The target is a stress-response A/B barrel domain-containing protein from Actinomycetota.

Target sequence: MIRNVVLAKLKTGYDVAEVEQIQQGLRNLDCPGTRRYTVGSDAGLREGNWDFVIVADFEDTAAYQGYDEDTEHNRLRSRLAPFIDQVARAQFELPDS

Starting antibody Fv, numbered sequentially along each chain: VH: EVQLVQSGAEVKKPGSSVKVSCKASGYTFTKHPMHWVRQAPGQGLEWIGEIIPGYGTTKYNQKFKDRATLTVDKSTSTAYMELSSLRSEDTAVYYCARLNEGWFYRVLDVWGQGTLVTVSS VL: DIQMTQSPSSVSASVGDRVTITCKASQSIEIFLAWYQQKPGKSPKLLIYKFSSLQSGVPSRFSDSGSGTDFTLTISSLQPEDFATYFCQQHFKSPFTFGGGTKVEIK

Predicted complex (target, then binder):
Amino acid sequence: MIRNVVLAKLKTGYDVAEVEQIQQGLRNLDCPGTRRYTVGSDAGLREGNWDFVIVADFEDTAAYQGYDEDTEHNRLRSRLAPFIDQVARAQFELPDS
Amino acid sequence: EVQLVQSGAEVKKPGSSVKVSCKASGYTFTKHPMHWVRQAPGQGLEWIGEIIPGYGTTKYNQKFKDRATLTVDKSTSTAYMELSSLRSEDTAVYYCARLNEGWFYRVLDVWGQGTLVTVSS
Amino acid sequence: DIQMTQSPSSVSASVGDRVTITCKASQSIEIFLAWYQQKPGKSPKLLIYKFSSLQSGVPSRFSDSGSGTDFTLTISSLQPEDFATYFCQQHFKSPFTFGGGTKVEIK
């Protein structure tokens, strides 16, 4: 199983309502082989944290690649792009099911 | 400092195969997919396929699916493209190119010098 | 497969001219388009792509515009070193197809 983690830092003055709509669109994705999909804003527990995070679990590498190439997912990415300052991401294998 | 150095020009007969090498340096080979693109003389660019070195996963343009084989040797940081059943229309310069990708882009940021493959009867 | 139709196929222009090159996709590719420059006898070189905040050393005279199906590369004031062939490539969905190219000739 593949865990995908994305951290995003948003530009100052970004459109809060549009980003929230994009986050809801992400939650509504229905990509085959997705086991868990969570997107949330930073909880504010520490100064200097980035603004929101995606944590997603996929059955295998093929499911991750299907998500990465998904038409609606990429439409949501393109809508988000004007508000992004930085993105960091990693994918790693979960040791057991 | 990032470099892709390809093997030398080749002259081939129709029906034979060619294997072009692409040696990478100056970066972590397994962190970037490798693409292969060809250009017939005086023509545009044609995408052949992609290989992800860490997993060995490949994608091919359907035009080449039965004739092209992409491989890597991680120990030498070298990618290979093999094209079989060569025809005269396969005469082209073959490029390897490194994919640089982010969350909203996939771009070929470093290209090899190209390998001319001439197929003559 | 997503077809990329590039126009014009060639243009002759003088130093200082404004040059525009268009690229049309057969279906929406959103923002996922890149432009490459190829000088005679050389490999292609990445030129520009949408929302690149990273300065790749691209001169400010180059700009891109468009989304969806219609895209434009503009050279605001053509320089002698801009003599080259320009290609668009969509990177939305495999196979990652190229436009047919536009040759810019400087007189």
């Amino acid at each position: 199983m593949i865990r995908n983690v994305v951290l995003a830092k948003l530009k100052t003055g970004y459109d809060v309502a549009e980003v929230e709509q994009i986050q809801q669109g992400l939650r509504n994705l229905d990509c085959p082989g997705t086991r868990r999909y969570t997107v949330g804003s930073d909880a504010g527990l520490r100064e200097g944290n980035w603004d929101f995070v995606i944590v997603a679990d996929f059955e295998d590498t093929a499911a991750y690649q299907g998500y990465d190439e998904d038409t609606e997912h990429n439409r949501l990415r393109s809508r988000l792009a004007p508000f992004i300052d930085q993105v960091a991401r990693a994918q790693f294998e979960l040791p057991d099911s | 400092e990032v470099q892709l150095v390809q093997s030398g020009a080749e002259v081939k007969k129709p029906g034979s195969s060619v294997k072009v090498s692409c040696k990478a340096s100056g970066y972590t080979f397994t962190k970037h997919p490798m693409h292969w693109v060809r250009q017939a003389p005086g023509q545009g660019l044609e995408w052949i396929g992609e290989i992800i070195p860490g997993y060995g996963t490949t994608k091919y343009n359907q035009k080449f699916k039965d004739r092209a084989t992409l491989t890597v040797d991680k120990s030498t940081s070298t990618a290979y493209m093999e094209l079989s059943s060569l025809r005269s229309e396969d005469t082209a310069v073959y490029y390897c190119a490194r994919l640089n990708e982010g969350w909203f882009y996939r771009v070929l940021d470093v290209w090899g010098q190209g390998t001319l493959v001439t197929v003559s009867s | 497969d997503i077809q990329m139709t590039q126009s014009p196929s060639s243009v002759s222009a003088s130093v200082g001219d404004r040059v525009t090159i268009t690229c049309k996709a057969s279906q929406s590719i959103e923002i996922f388009l890149a432009w490459y420059q190829q000088k005679p006898g050389k490999s292609p070189k990445l030129l520009i792509y949408k929302f690149s905040s990273l300065q790749s050393g691209v001169p400010s005279r180059f700009s891109d515009s468009g989304s969806g199906t219609d895209f434009t590369l503009t050279i605001s004031s053509l320089q002698p070193e801009d003599f080259a062939t320009y290609f668009c490539q969509q990177h939305f969905k495999s196979p990652f197809t190229f436009g047919g190219g536009t040759k810019v000739e400087i007189k």

All structures and binding effects here come from computation rather than measurement.

## Round 1: light E30Q and F92S

Light Glu30 in CDR-L1 rests against target Arg75 and Ser78, hydrogen-bonding to the serine, while light Phe92 in CDR-L3 lies on target Thr71 and Asn74. When E30Q and F92S enter the starting design, our reference, predicted binding holds steady, and neither is kept.

Gln30 meets target Asn74 and Arg75, Ser92 makes little contact, and light Ser94 gains a backbone hydrogen bond with target Glu69. The new contacts may offset the losses.

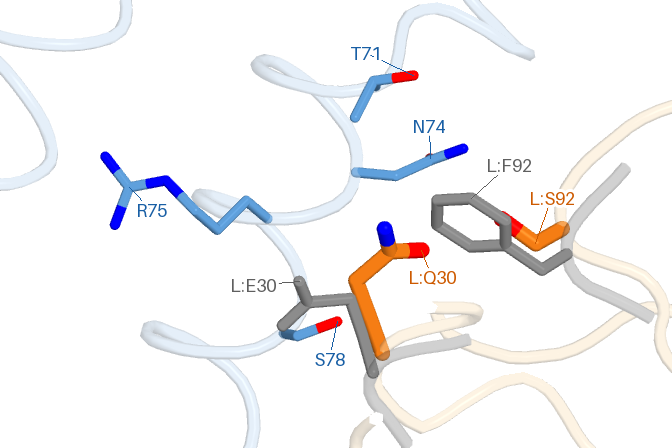
Light E30Q and F92S, old side chains gray and new ones orange, with target Thr71, Asn74, Arg75 and Ser78 in blue. Each close-up shows one of several predicted models, with close polar atoms joined by dashes; the text goes by what most predictions agree on, which may be fewer bonds.

## Round 2: heavy R106Y, light I31R

Heavy Arg106 in CDR-H3 forms a salt bridge with target Asp68 but sits near the similarly charged target Arg77. Light Ile31 touches target Ser78. The predicted verdict on R106Y with I31R is a greatly impaired binder.

No reliable binding arrangement emerges. Losing the bridge is a plausible cause, though the added light-chain charge could also matter.

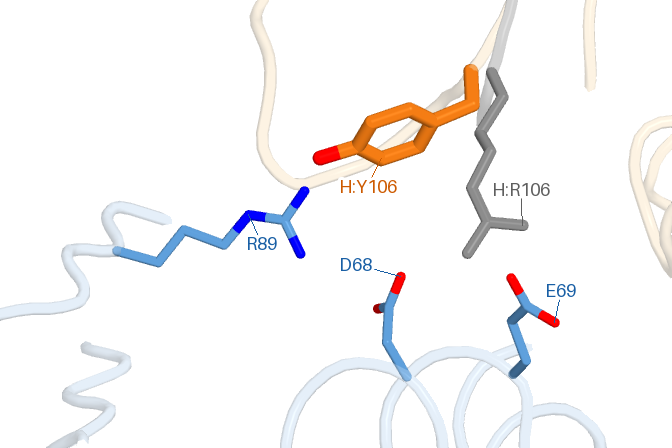
Heavy R106Y overlaid on the reference pose, near target Asp68, Glu69 and Arg89.

## Round 3: heavy Y55Q, light E30L

Heavy Tyr55 in CDR-H2 grazes target Ile2, Thr61 and Glu93, and light Glu30 hydrogen-bonds to target Ser78. Relative to the reference, Y55Q with E30L makes the modelled interaction neither stronger nor weaker, so both are dropped.

Gln55 has no consistent contact, Leu30 leans on target Asn74, and heavy Gly102 loses its backbone hydrogen bond with target Arg89. Heavy Glu101 no longer sits near target Asp68, and reduced repulsion may compensate.

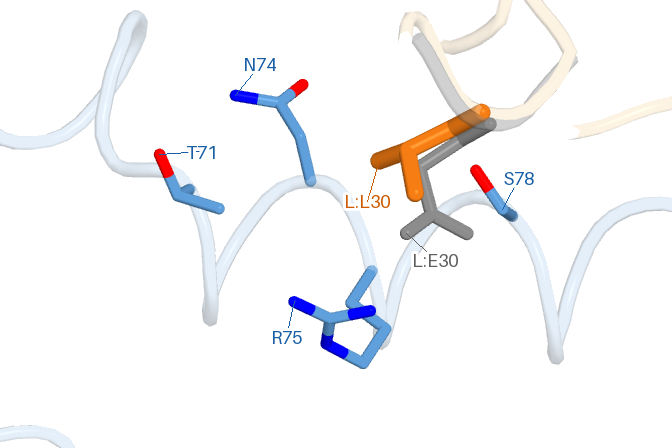
Light E30L with target Thr71, Asn74, Arg75 and Ser78.

## Round 4: heavy W103Q, light I31Y

Heavy Trp103 in CDR-H3 nestles among target Val6, Ile54, Arg77, Leu80 and Val87, with a backbone hydrogen bond to Arg77. Light Ile31 contacts target Ser78. Introduced together, W103Q and I31Y severely impair predicted binding.

The variant cannot be placed with confidence. Glutamine probably suits this largely hydrophobic pocket between strands and helix poorly, but its effect is not isolated.

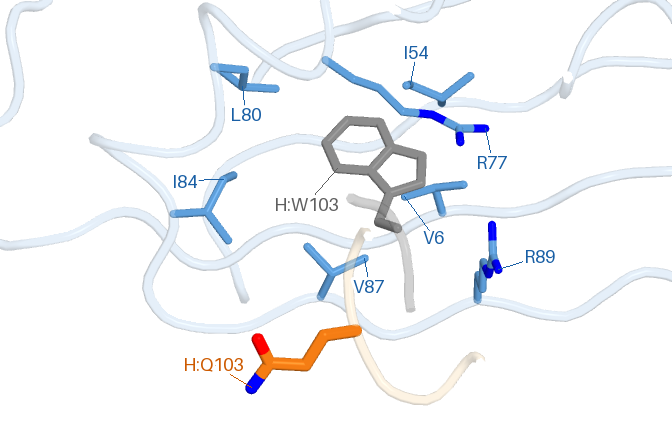
Heavy W103Q overlaid on the reference pose, among target Val6, Ile54, Arg77, Leu80 and Val87.

## Round 5: heavy R106W, light E30T

Heavy Arg106 pairs with target Asp68, and light Glu30 contacts target Arg75 and Ser78. In terms of predicted binding, R106W with E30T is a long step backward from the reference.

There is no dependable complex to inspect. As in round 2, an aromatic replaces the positive charge facing target Asp68, which suggests that charge matters.

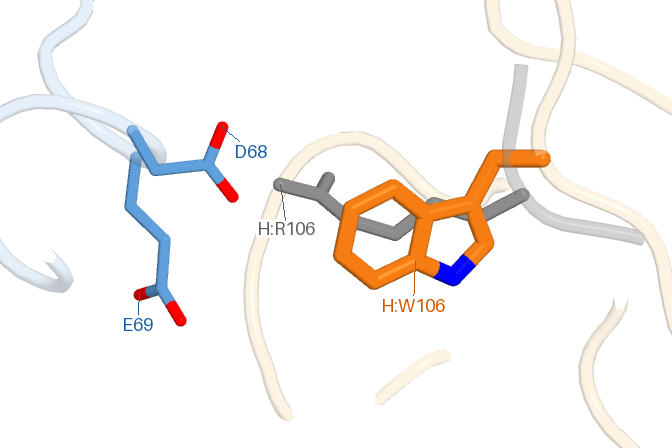
Heavy R106W overlaid on the reference pose, beside target Asp68 and Glu69.

## Round 6: light I31W and F32L

Light Ile31 and Phe32 lie along a target helix, on Ser78 and Asn74 respectively. When I31W and F32L enter the reference, computed binding declines sharply.

The new contacts are uncertain. Tryptophan may be too bulky here, leucine may cover the helix less well than a flat ring, or both.

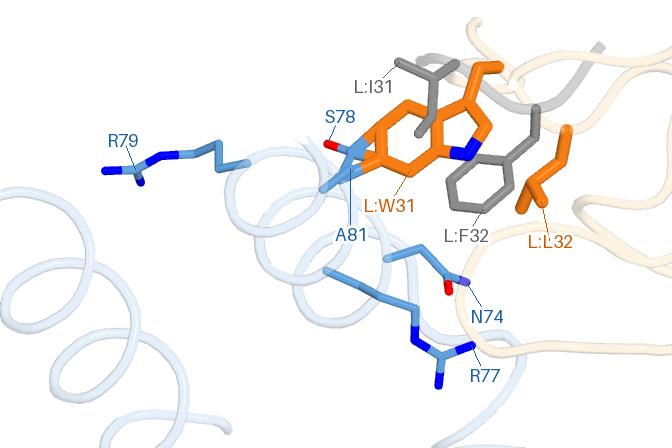
Light I31W and F32L with target Asn74, Arg77, Ser78 and Ala81.

## Round 7: light F92L

Light Phe92 covers target Thr71 and Asn74. The predicted verdict on F92L is an equivalent binder, and the reference stands.

Leu92 still reaches target Asn74, and heavy Lys59 picks up contact with target Gln65. Consistent with round 1, this ring appears dispensable.

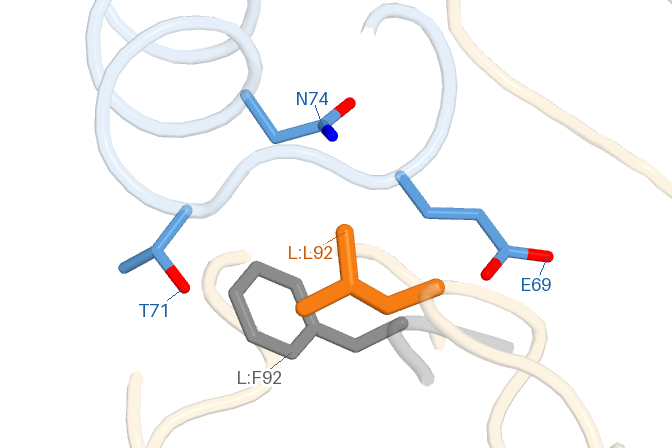
Light F92L with target Glu69, Thr71 and Asn74.

## Round 8: light E30K

E30K reverses the charge of light Glu30, which lies against target Arg75 and Ser78. Relative to the reference, it makes the predicted interaction much weaker.

No convincing pose remains, and this time one substitution is responsible. Since variants with neutral glutamine or leucine hold steady in rounds 1 and 3, repulsion from target Arg75 is a likelier cause than loss of the acid.

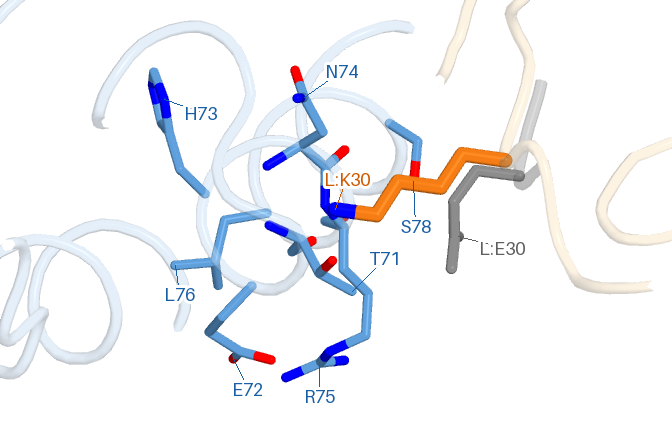
Light E30K overlaid on the reference pose, near target Asn74, Arg75 and Ser78.

## Round 9: light F32Q and F92H

Light Phe32 and Phe92 both touch target Asn74, and Phe92 also reaches target Thr71. Introduced into this binder, F32Q and F92H greatly impair modelled binding.

The bound geometry is unresolved. Position 92 has tolerated other residues, so suspicion falls on losing Phe32, although His92 could contribute.

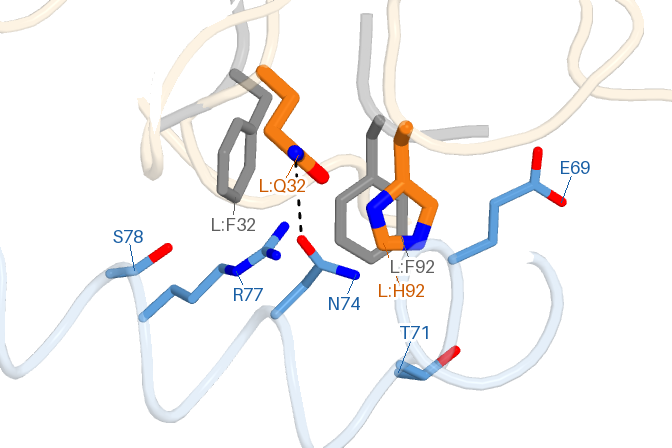
Light F32Q and F92H with target Thr71, Asn74, Arg77 and Ser78.

## Round 10: light L54R and S94T

Light Leu54 in CDR-L2 has no regular target contact, and light Ser94 in CDR-L3 just brushes target Glu69. For predicted binding, L54R with S94T is neither a gain nor a loss, and the pair is not retained.

Arg54 remains uninvolved. Target Glu69 gains a hydrogen bond from light Thr94, packing from light Thr94 and Lys93, and a salt bridge from heavy Arg106, now clear of target Arg77. These favorable-looking contacts do not explain the flat result.

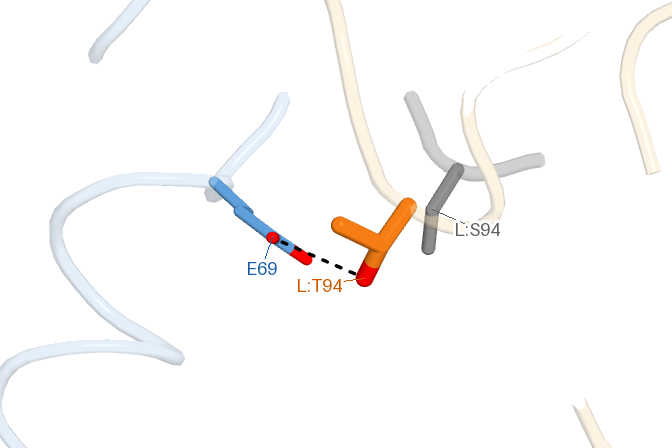
Light S94T beside target Glu69.

## Round 11: heavy R106K, light F96W

Heavy Arg106 bridges to target Asp68 near target Arg77, while light Phe96 in CDR-L3 makes no lasting contact. When R106K and F96W enter the reference, predicted binding improves, and both are carried forward.

Lys106 keeps the bridge without the close approach to Arg77, and Trp96 skims target Glu69. Heavy Glu101 replaces Gly102 in backbone hydrogen bonding with target Arg89. Light Phe92 gains a backbone hydrogen bond with target Asn74, and light Lys93 meets target Thr71. Reduced repulsion may help, but neither substitution is tested alone.

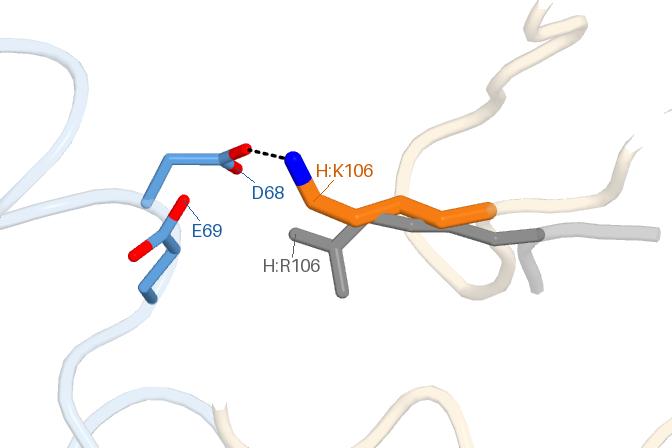
Heavy R106K with target Asp68 and Glu69.

## Round 12: heavy W103Y

Heavy Trp103 occupies the pocket formed by target Val6, Ile54, Arg77, Leu80 and Val87. The predicted verdict on W103Y is an improved binder, which becomes the reference.

Tyr103 gives up target Ile54 and Leu80, adds Arg89 and keeps the backbone hydrogen bond with Arg77. At target Arg89, heavy Glu101 trades its backbone bond for a salt bridge, and heavy Gly102 regains its bond. Light Phe92 loses its bond to target Asn74. The smaller ring plausibly preserves enough packing while letting the loop engage Arg89 better.

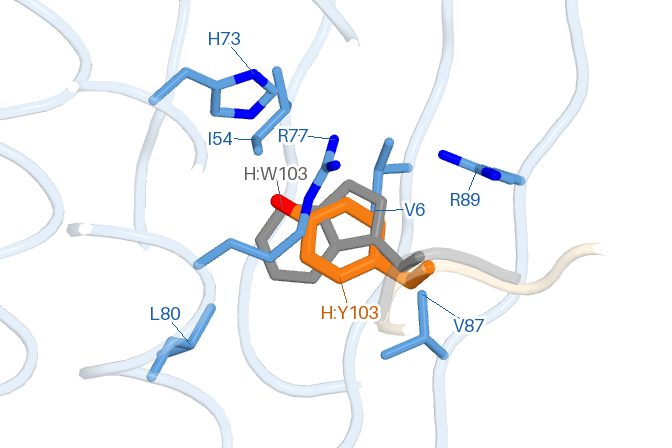
Heavy W103Y among target Val6, Ile54, Arg77, Leu80, Val87 and Arg89.

## Round 13: heavy K59H, light F92D

Heavy Lys59 in CDR-H2 forms a salt bridge with target Glu69, and light Phe92 lies on target Thr71 and Asn74. Relative to the reference, K59H with F92D makes the computed interaction weaker.

His59 hydrogen-bonds to target Gln65 instead, and Asp92 hardly reaches Asn74. Light Lys93 gains a hydrogen bond to target Thr71, but heavy Tyr55 loses one to target Glu93, and heavy Ile52 leaves Gln65. The missing salt bridge and thinner packing could each be responsible.

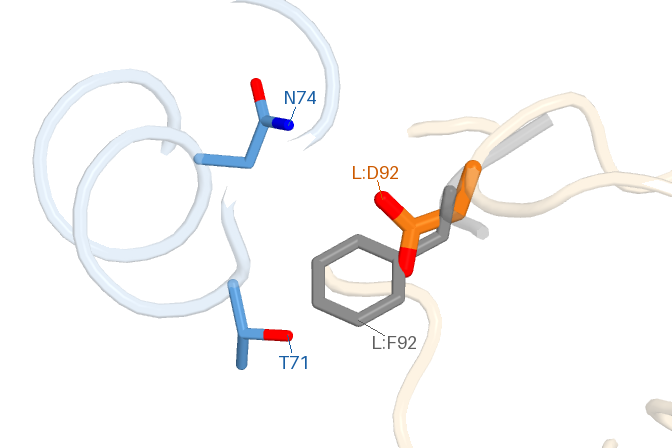
Light F92D with target Thr71 and Asn74.

## Round 14: light E30Q and F32H

Light Glu30 contacts target Arg75 and Ser78, and light Phe32 now rests on target Asn74 and Arg77. Introduced together, E30Q and F32H strongly impair predicted binding.

Gln30 hydrogen-bonds to the backbone of target Thr71 and Arg75, but His32 only grazes the helix. The heavy Ile52 contact and Tyr55 hydrogen bond disappear again. Because E30Q is tolerated in round 1, lost Phe32 packing is the likelier explanation.

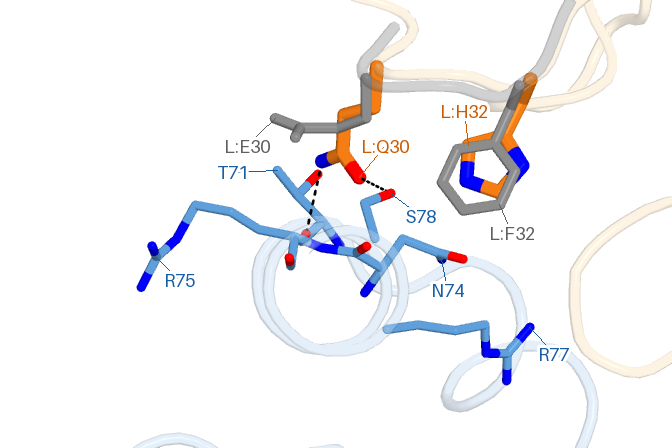
Light E30Q and F32H with target Thr71, Asn74, Arg75, Arg77 and Ser78.

## Round 15: heavy M34I, light K93G

Heavy Met34 in CDR-H1 has no stable target contact, and light Lys93 only brushes target Thr71 in this reference. In terms of predicted binding, M34I with K93G is an improvement, and both are kept.

Neither new residue makes more contact. Instead, heavy Thr57 settles against target Thr61 and Ala62, and heavy Lys59 against target Glu69, while heavy Ile52 leaves target Gln65. An indirect change in loop shape is possible, but the contacts establish no cause.

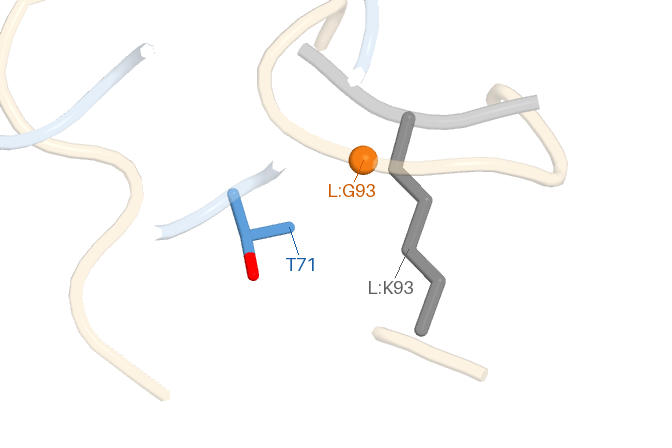
Light K93G beside target Thr71.

## Round 16: heavy E50L and E101M

Heavy Glu50 in CDR-H2 hydrogen-bonds to target Gln65 near target Glu69. Heavy Glu101 bridges to target Arg89 near target Asp68. When E50L and E101M enter the reference, predicted binding declines, and both are discarded.

Leu50 scarcely reaches Gln65, and Met101 offers Arg89 only a backbone hydrogen bond. Heavy Gly102 and Tyr103 lose their Arg89 contacts, and heavy Lys106 gains a bond to the Asp68 backbone but approaches target Arg77. The glutamates' polar contacts, taken together, seem to outweigh repulsion from nearby target acids.

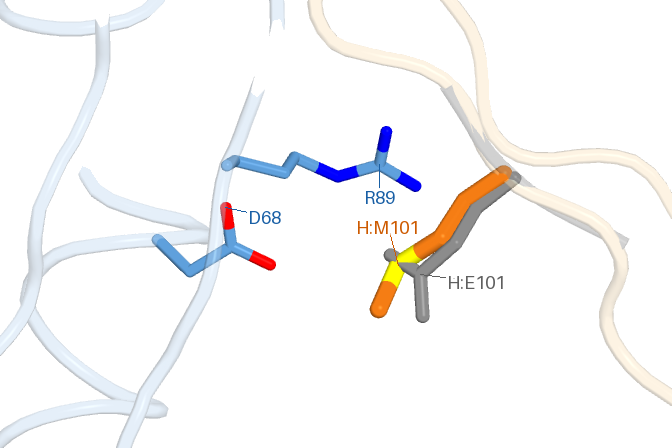
Heavy E101M with target Asp68 and Arg89.

## What this target wants

The best design comes from round 15, carrying heavy M34I, W103Y and R106K with light K93G and F96W. It is predicted to bind far better than the start.

Final sequence: VH: EVQLVQSGAEVKKPGSSVKVSCKASGYTFTKHPIHWVRQAPGQGLEWIGEIIPGYGTTKYNQKFKDRATLTVDKSTSTAYMELSSLRSEDTAVYYCARLNEGYFYKVLDVWGQGTLVTVSS VL: DIQMTQSPSSVSASVGDRVTITCKASQSIEIFLAWYQQKPGKSPKLLIYKFSSLQSGVPSRFSDSGSGTDFTLTISSLQPEDFATYFCQQHFGSPWTFGGGTKVEIK

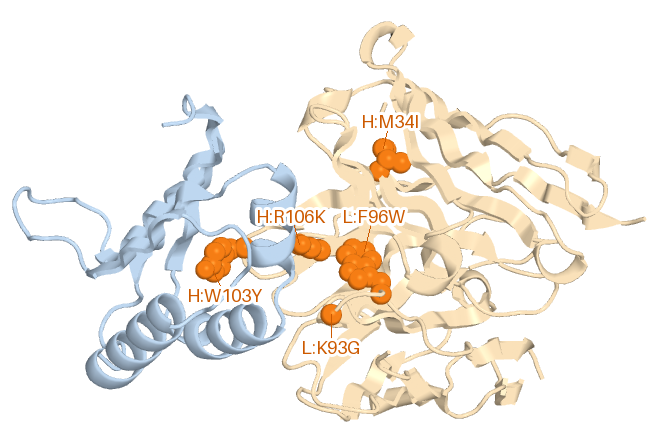
The final complex, target pale blue and binder pale orange, with side chains that differ from the start as orange spheres.

The predictions favor an aromatic at heavy 103 against target Val6, Arg77 and Val87, with tyrosine ahead of tryptophan. Beside it, heavy Phe104, never varied, covers target Ala81 and Ile84. They also favor complementary charges: heavy Lys106 for target Asp68, heavy Lys59 for target Glu69 and heavy Glu101 for target Arg89, with heavy Glu50 hydrogen-bonding to target Gln65. Along the target helix bearing Asn74 and Ser78, the favored designs keep hydrophobic light Ile31 and Phe32. The evidence for these charges and helix contacts comes from paired substitutions.

Light 92 appears to accept leucine or serine, and light 30 glutamine or leucine. The predictions argue against lysine at light 30 and, less directly, against aromatics at heavy 106, glutamine at heavy 103, bulky residues at light 31, smaller or polar residues at light 32, and removing an acid merely because another lies nearby.